# Tuning a nanobody against a ChrR-like cupin

The target is a ChrR-like cupin domain-containing protein from Actinomycetes: MKNEREFFSPDTMQWRTGPQPGTAERILSRDEADPEALTRLVRWEPGLDTSLSGVIRHEWVEEVYLLEGDLHDLTLDQTFRAGDFAARPPGMEHGPYRTTGGCVMLEIRYRP

The starting binder is a 112-residue nanobody: EVQLVESGGGLVQAGGSLRLSCVASGITLGSRPLAWYRQPPGNERDWVATINGGIIDYADSVKGRFTVSRDNAKNTLYLQMNSLEPEDTATYYCWDYNREIWGQGTLVTVSS

The site combines a proline-rich loop (target P19 to P21), a short helix (target S51 to S53) and the loop that follows it (target G54 to W60). Its charged residues include target E36, E59, R40, R109 and R111.

All structures and effects here come from computational prediction, and none has been confirmed by experiment. Numbering is sequential along each chain, with no antibody scheme, and residues belong to the binder unless marked as the target's. Each candidate is built from and compared with the reference, the best design so far.

## Candidate 1: R32K/P33H/R99K

Problem: Can lysines replace arginines in CDR1 and CDR3, alongside a histidine at 33?

Solution: Predicted binding is reduced, so the starting design stays the reference. There, R32 forms a salt bridge with target E59, R99 pairs with target E36 and E59, and P33 rests against target S53. Lysine keeps the charge but may lack the reach and hydrogen-bonding geometry of arginine. The candidate cannot be placed reliably, leaving its own contacts unknown.

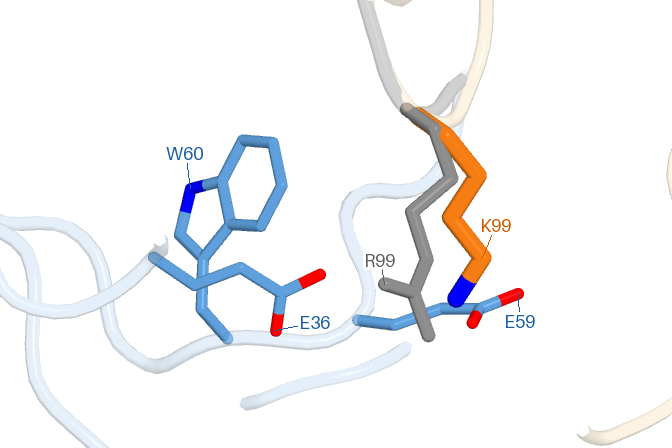
R99K overlaid on the reference pose near target E36, E59 and W60, with the old side chain gray, the new one orange and target residues blue. Throughout, dashed lines are the polar contacts of just the one model drawn; the discussion ignores those that don't recur across predictions.

## Candidate 2: L29I/S31D/Y97F

Problem: What happens when CDR1 changes at 29 and 31 and a CDR3 tyrosine loses its hydroxyl?

Solution: Predicted binding is improved, and this becomes the reference. F97 lies against target S53 just as Y97 does, suggesting that the hydroxyl is dispensable. Positions 29 and 31 make no lasting target contact before or after, so the contacts leave the gain unexplained.

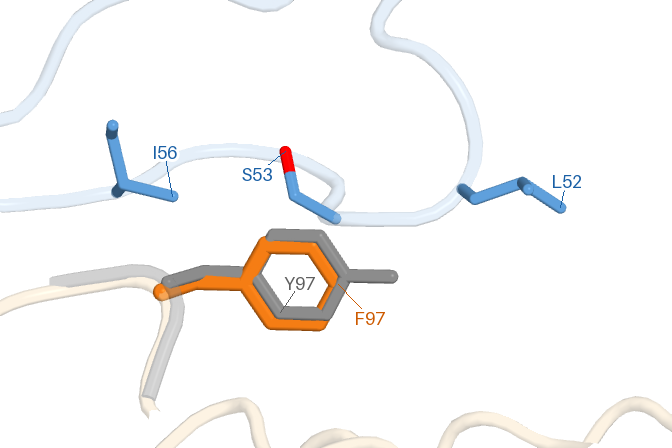
Y97F beside target L52, S53 and I56.

## Candidate 3: F97T/E100Q

Problem: Does CDR3 accept neutral polar residues at 97 and 100?

Solution: The pair is predicted to weaken binding greatly and is dropped. In the reference, F97 meets target S53, while E100 touches target H58 and forms salt bridges with target R40 and R109. No dependable pose emerges, plausibly because threonine lacks the ring and glutamine the charge.

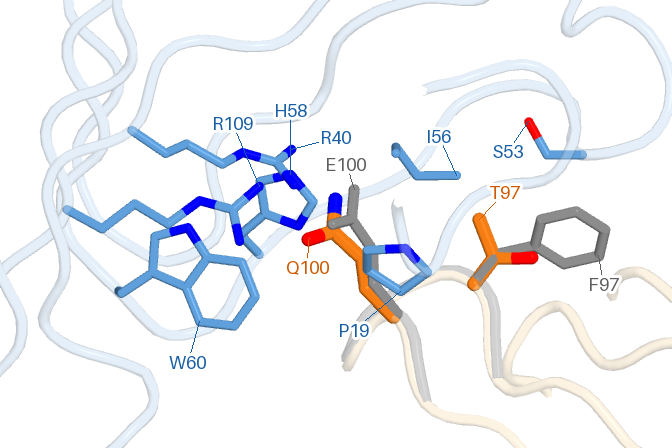
F97T/E100Q on the reference pose, near target R40, S53, H58 and R109.

## Candidate 4: T50V/E100D

Problem: How does a valine in CDR2 fare alongside a shorter acid in CDR3?

Solution: Predicted binding is sharply reduced, and the reference stands. T50 only grazes target L52, whereas E100 reaches target R40 and R109. Aspartate may be too short for those arginines, but the new geometry is uncertain and T50V could share the blame.

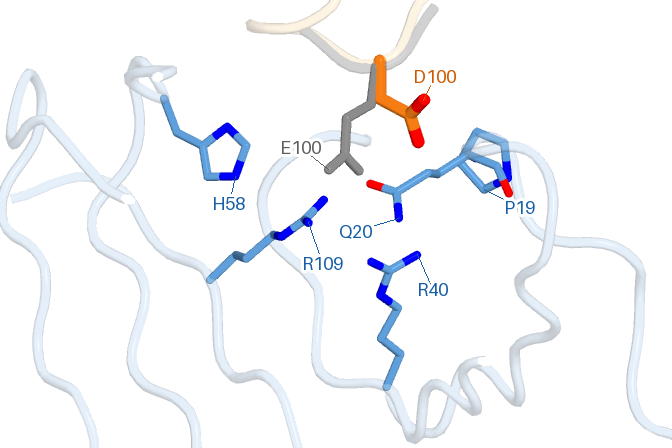
E100D superimposed on the reference, near target R40, H58 and R109.

## Candidate 5: R32Q/F97W/R99L

Problem: What if both arginines facing target E59 become neutral and the ring at 97 grows?

Solution: These mutations are predicted to destabilize the complex severely and are discarded. Glutamine and leucine cannot form the salt bridges that tie the reference to target E36 and E59, and tryptophan may crowd target S53. Both explanations are inferences, as the binder's placement is unresolved.

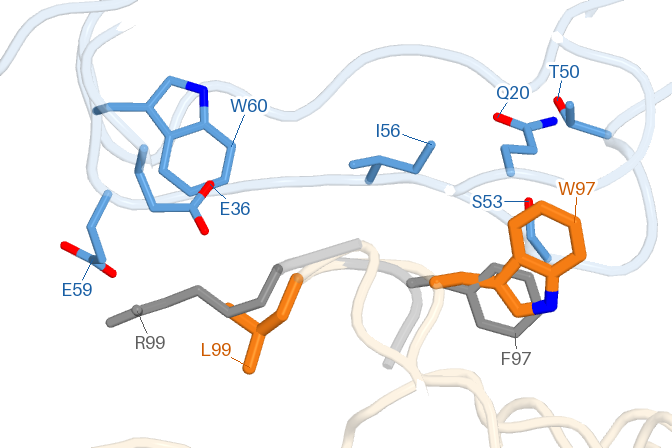
F97W/R99L with target E36, S53, I56 and E59.

## Candidate 6: R32Y/T50S

Problem: What do an aromatic residue in CDR1 and a smaller alcohol in CDR2 do?

Solution: Predicted binding is essentially unchanged, so the reference is kept. Y32 gives up the salt bridge and merely brushes target R57 and E59. S50 touches target L52 as lightly as T50 does, and F97 gains packing against that leucine. Either the lost bridge contributes little or the new packing offsets it.

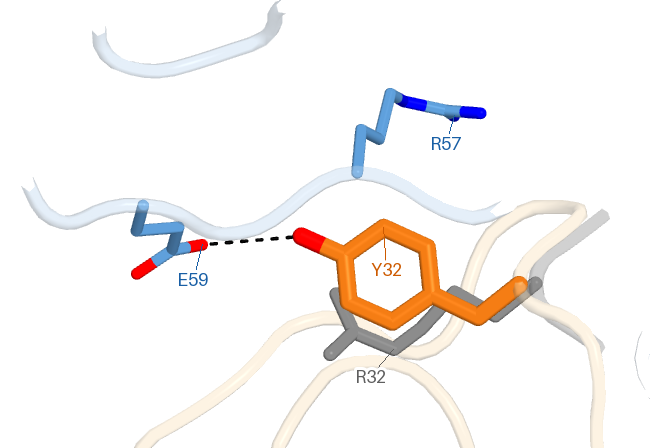
R32Y beside target R57 and E59.

## Candidate 7: N52S/D57K

Problem: How does CDR2 respond to a shorter side chain and a charge reversal?

Solution: The pair is predicted to strengthen binding and is carried forward. N52's hydrogen bond to the backbone of target S53 gives way to a glancing contact from serine. K57 just reaches target S51, where D57 has no steady partner. Lysine may suit this acidic target better, but such faint contacts do not account for the gain.

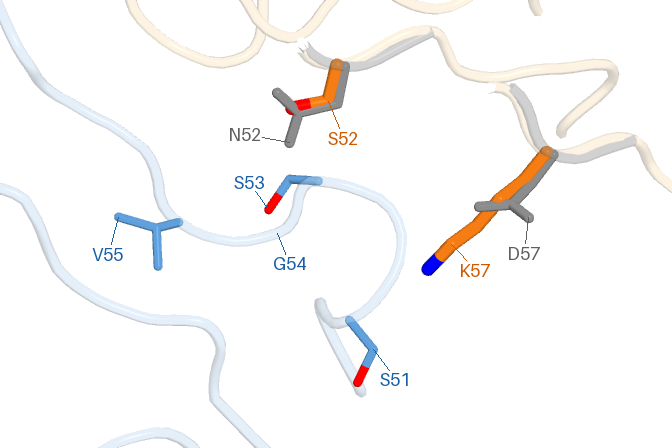
N52S/D57K with target S51, S53, G54 and V55.

## Candidate 8: R32A/W95Y

Problem: What follows from smaller side chains at 32 in CDR1 and 95 in CDR3?

Solution: The mutations are predicted to stabilize the complex, giving a new reference. Packing at 95 shifts from target P19 and Q20 to target P21, and E100 now meets target P19. Meanwhile, position 32 loses its salt bridge to target E59, and R99 its bridge to target E36. Aromatic rings pack well on proline, so a better fit along that loop may outweigh the losses.

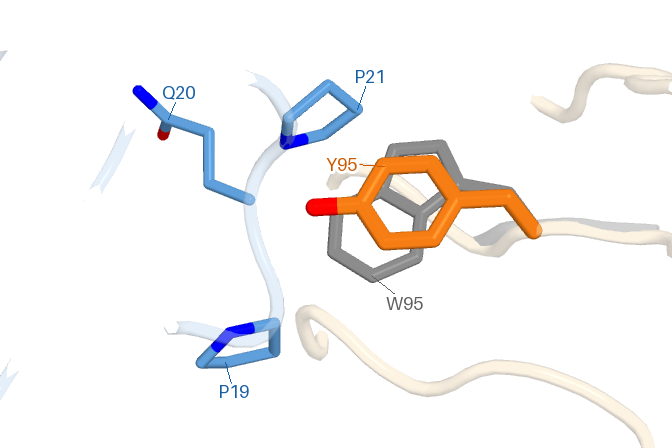
W95Y against target P19, Q20 and P21.

## Candidate 9: F97T/R99W

Problem: Can CDR3 carry its aromatic ring at 99 instead of 97?

Solution: Predicted binding is greatly reduced, and neither mutation is kept. Threonine offers target S53 less surface than F97, and tryptophan cannot replace R99's salt bridge with target E59. Either change could explain why no convincing pose appears.

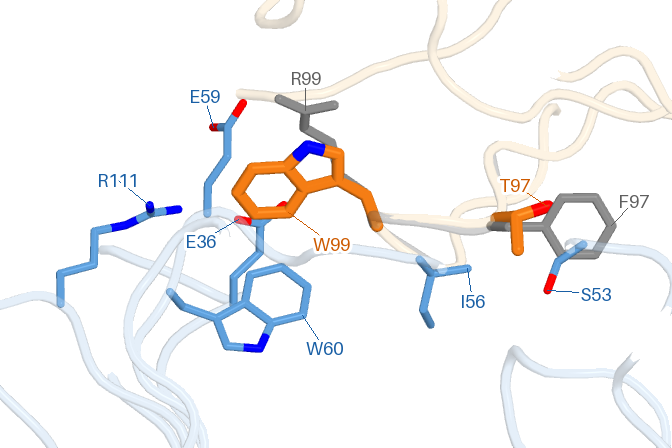
F97T/R99W laid over the reference, near target E36, S53, E59 and W60.

## Candidate 10: Y95T/N98E/E100W

Problem: What if CDR3's acid moves to 98, with threonine at 95 and tryptophan at 100?

Solution: This is predicted to weaken binding severely, so the reference holds. There, Y95 contacts target P21, N98 hydrogen-bonds to target R57 and H58, and E100 pairs with target R40 and R109. The candidate's pose is unreliable, but an acid at 98 is probably misplaced for the latter arginines.

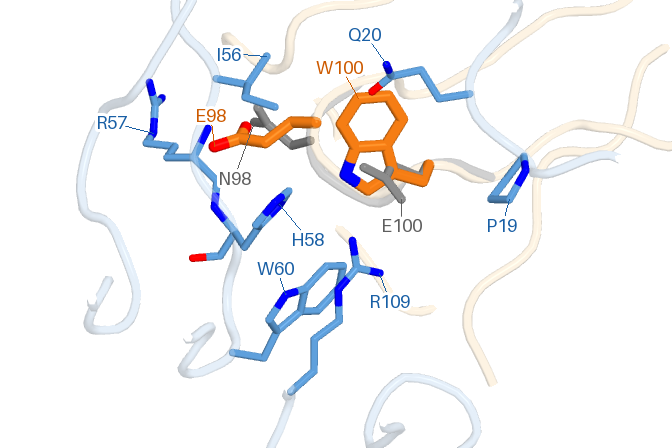
N98E/E100W on the reference pose, near target P19, R57, H58 and R109.

## Candidate 11: Y95K/N98I

Problem: Does CDR3 accommodate a positive charge at 95 and a branched hydrophobe at 98?

Solution: A large loss of binding is predicted, and the pair is set aside. Lysine removes the ring that meets target P21, while isoleucine's side chain cannot reproduce N98's hydrogen bond to the backbone of target R57. With no trustworthy pose, these remain likely causes only.

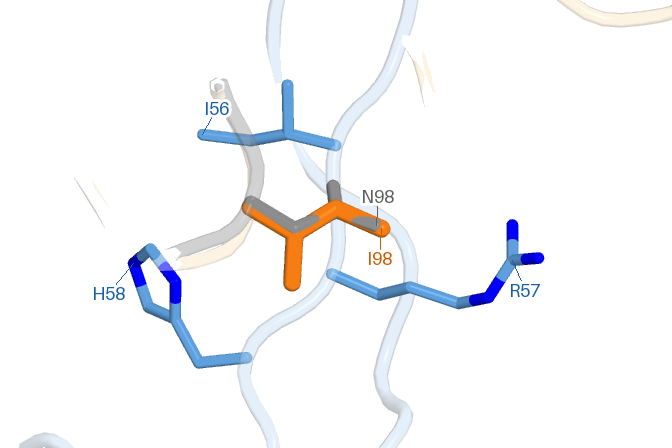
N98I overlaid on the reference beside target I56, R57 and H58.

## Candidate 12: F97Q/R99Q

Problem: Can glutamine serve at both 97 and 99 in CDR3?

Solution: Predicted binding is much reduced, leaving the reference in place. Glutamine can hydrogen-bond, but it supplies neither F97's broad face against target S53 nor R99's charge opposite target E59. That may be why the binder finds no clear placement.

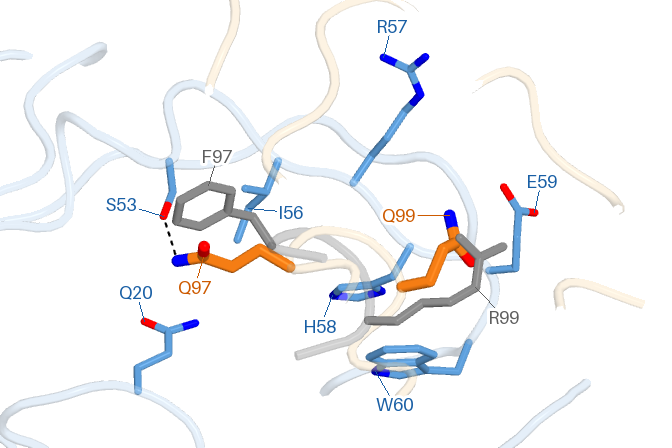
F97Q/R99Q with target S53, I56, E59 and W60.

## Candidate 13: R99L/E100D

Problem: What happens when CDR3's adjacent charges become leucine and aspartate?

Solution: The change is predicted to destabilize the complex greatly and is not retained. Leucine cannot pair with target E59 as R99 does, and aspartate has less reach toward target R40 and R109. The new contacts are uncertain. Both mutations appear in earlier losses, though never alone.

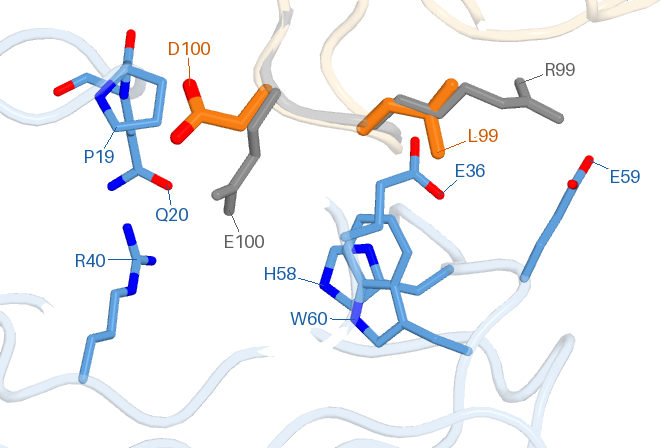
R99L/E100D superimposed on the reference, near target E36, R40, H58 and E59.

## Candidate 14: Y95N/F97L/R99G

Problem: How does CDR3 fare with three smaller residues?

Solution: Predicted binding falls steeply, and the reference remains. The rings that meet target P21 and S53 disappear, along with the arginine that pairs with target E59. Glycine may also loosen the loop, although the modelled complex is too uncertain to show this.

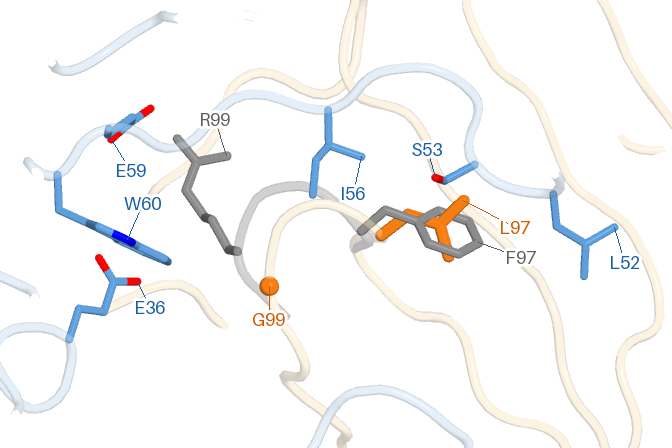
F97L/R99G on the reference pose, near target E36, S53, I56 and E59.

## Candidate 15: A32R/S52N/I55T

Problem: What does restoring R32 and N52 do when CDR2 also takes threonine at 55?

Solution: Predicted binding is improved, making this the reference. R32 recovers the salt bridge with target E59 that alanine cannot make. N52 replaces serine's light touch with hydrogen bonds to the backbone of target S53 and V55. Position 55 has no steady contact in either form.

Elsewhere, P33 settles against target I56, while T50 and K57 hydrogen-bond to the backbone of target L52 and S51, respectively. CDR2 seems to sit more snugly, though no single mutation can take the credit.

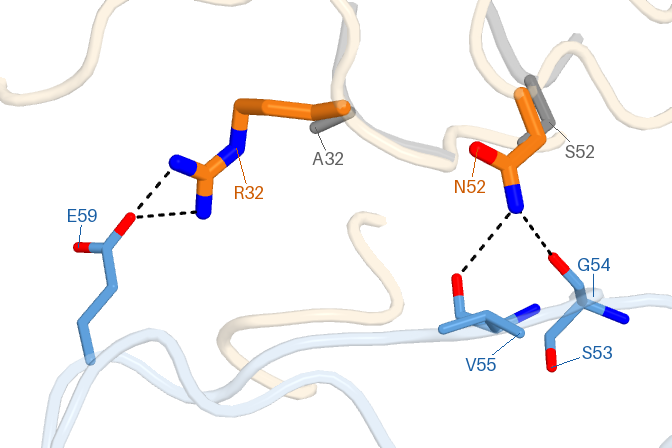
A32R/S52N with target S53, G54, V55 and E59.

## Candidate 16: T50D/N52Y

Problem: Do an acid and an aromatic ring suit CDR2 where it meets the target's helix?

Solution: They are predicted to weaken binding drastically and are left behind. In the reference, T50 bonds to the backbone of target L52, and N52 to that of target S53 and V55. Aspartate may be repelled by backbone carbonyls and tyrosine may be too bulky, but no reliable pose confirms either idea.

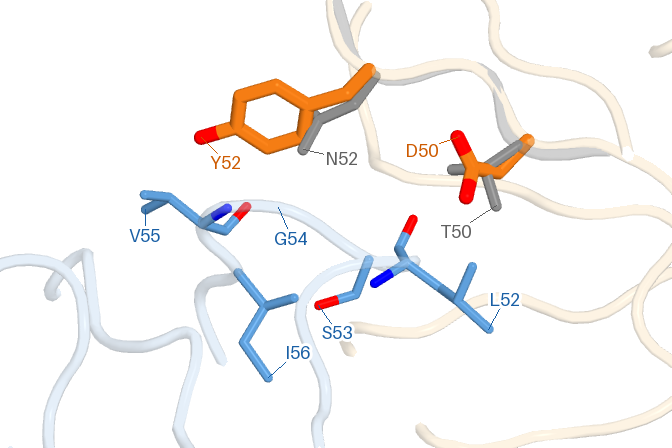
T50D/N52Y laid over the reference, near target L52, S53 and V55.

## Candidate 17: T50M/R99D

Problem: What comes of methionine in CDR2 and a charge reversal in CDR3?

Solution: Predicted binding is greatly reduced, so the reference stays. D99 touches target W60 but loses R99's salt bridges with target E36 and E59, which probably repel it. M50 trades a backbone hydrogen bond for packing on target L52. P33, N52 and K57 lose their respective contacts with target I56, V55 and S51. New packing by F97 on target L52 and W102 on target P19 apparently cannot compensate.

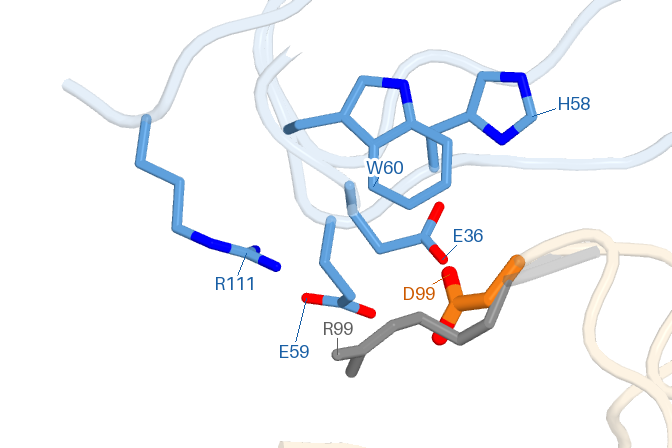
R99D among target E36, E59, W60 and R111.

## The best design: L29I/S31D/I55T/D57K/W95Y/Y97F

Candidate 15 is the best overall, with predicted binding far better than the start's: EVQLVESGGGLVQAGGSLRLSCVASGITIGDRPLAWYRQPPGNERDWVATINGGTIKYADSVKGRFTVSRDNAKNTLYLQMNSLEPEDTATYYCYDFNREIWGQGTLVTVSS

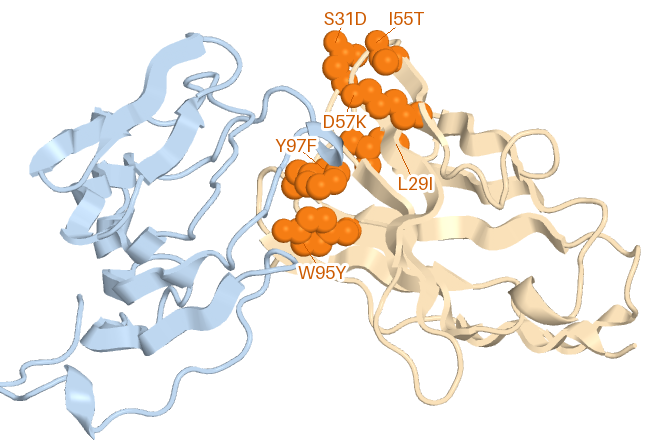
The final complex, with the target pale blue, the binder pale orange and side chains that differ from the start as orange spheres.

## What this target wants

The predictions favor a CDR3 built on F97, N98, R99 and E100. It offers a phenyl ring to target S53 and I56, an amide to the backbone of target R57, an arginine to target E36 and E59 (despite nearby target R111), and a long acid to target R40 and R109.

In CDR2, the favored design uses hydrogen-bond donors T50, N52 and K57 along the backbone of target S51 to V55. Framework aromatics add packing, with W47 on target L52 and Y37 and W102 on target P21. Position 32 is permissive, and 95 accepts tyrosine or tryptophan, although Y95 is not among the final contacts.

The predictions disfavor replacing N98 or R99, shortening or neutralizing E100, removing the rings at 95 and 97, and combining an acid at 50 with a bulky ring at 52. Because every candidate changes several residues, these preferences are inferred from combinations, and those for 97, 99 and 100 have the most support.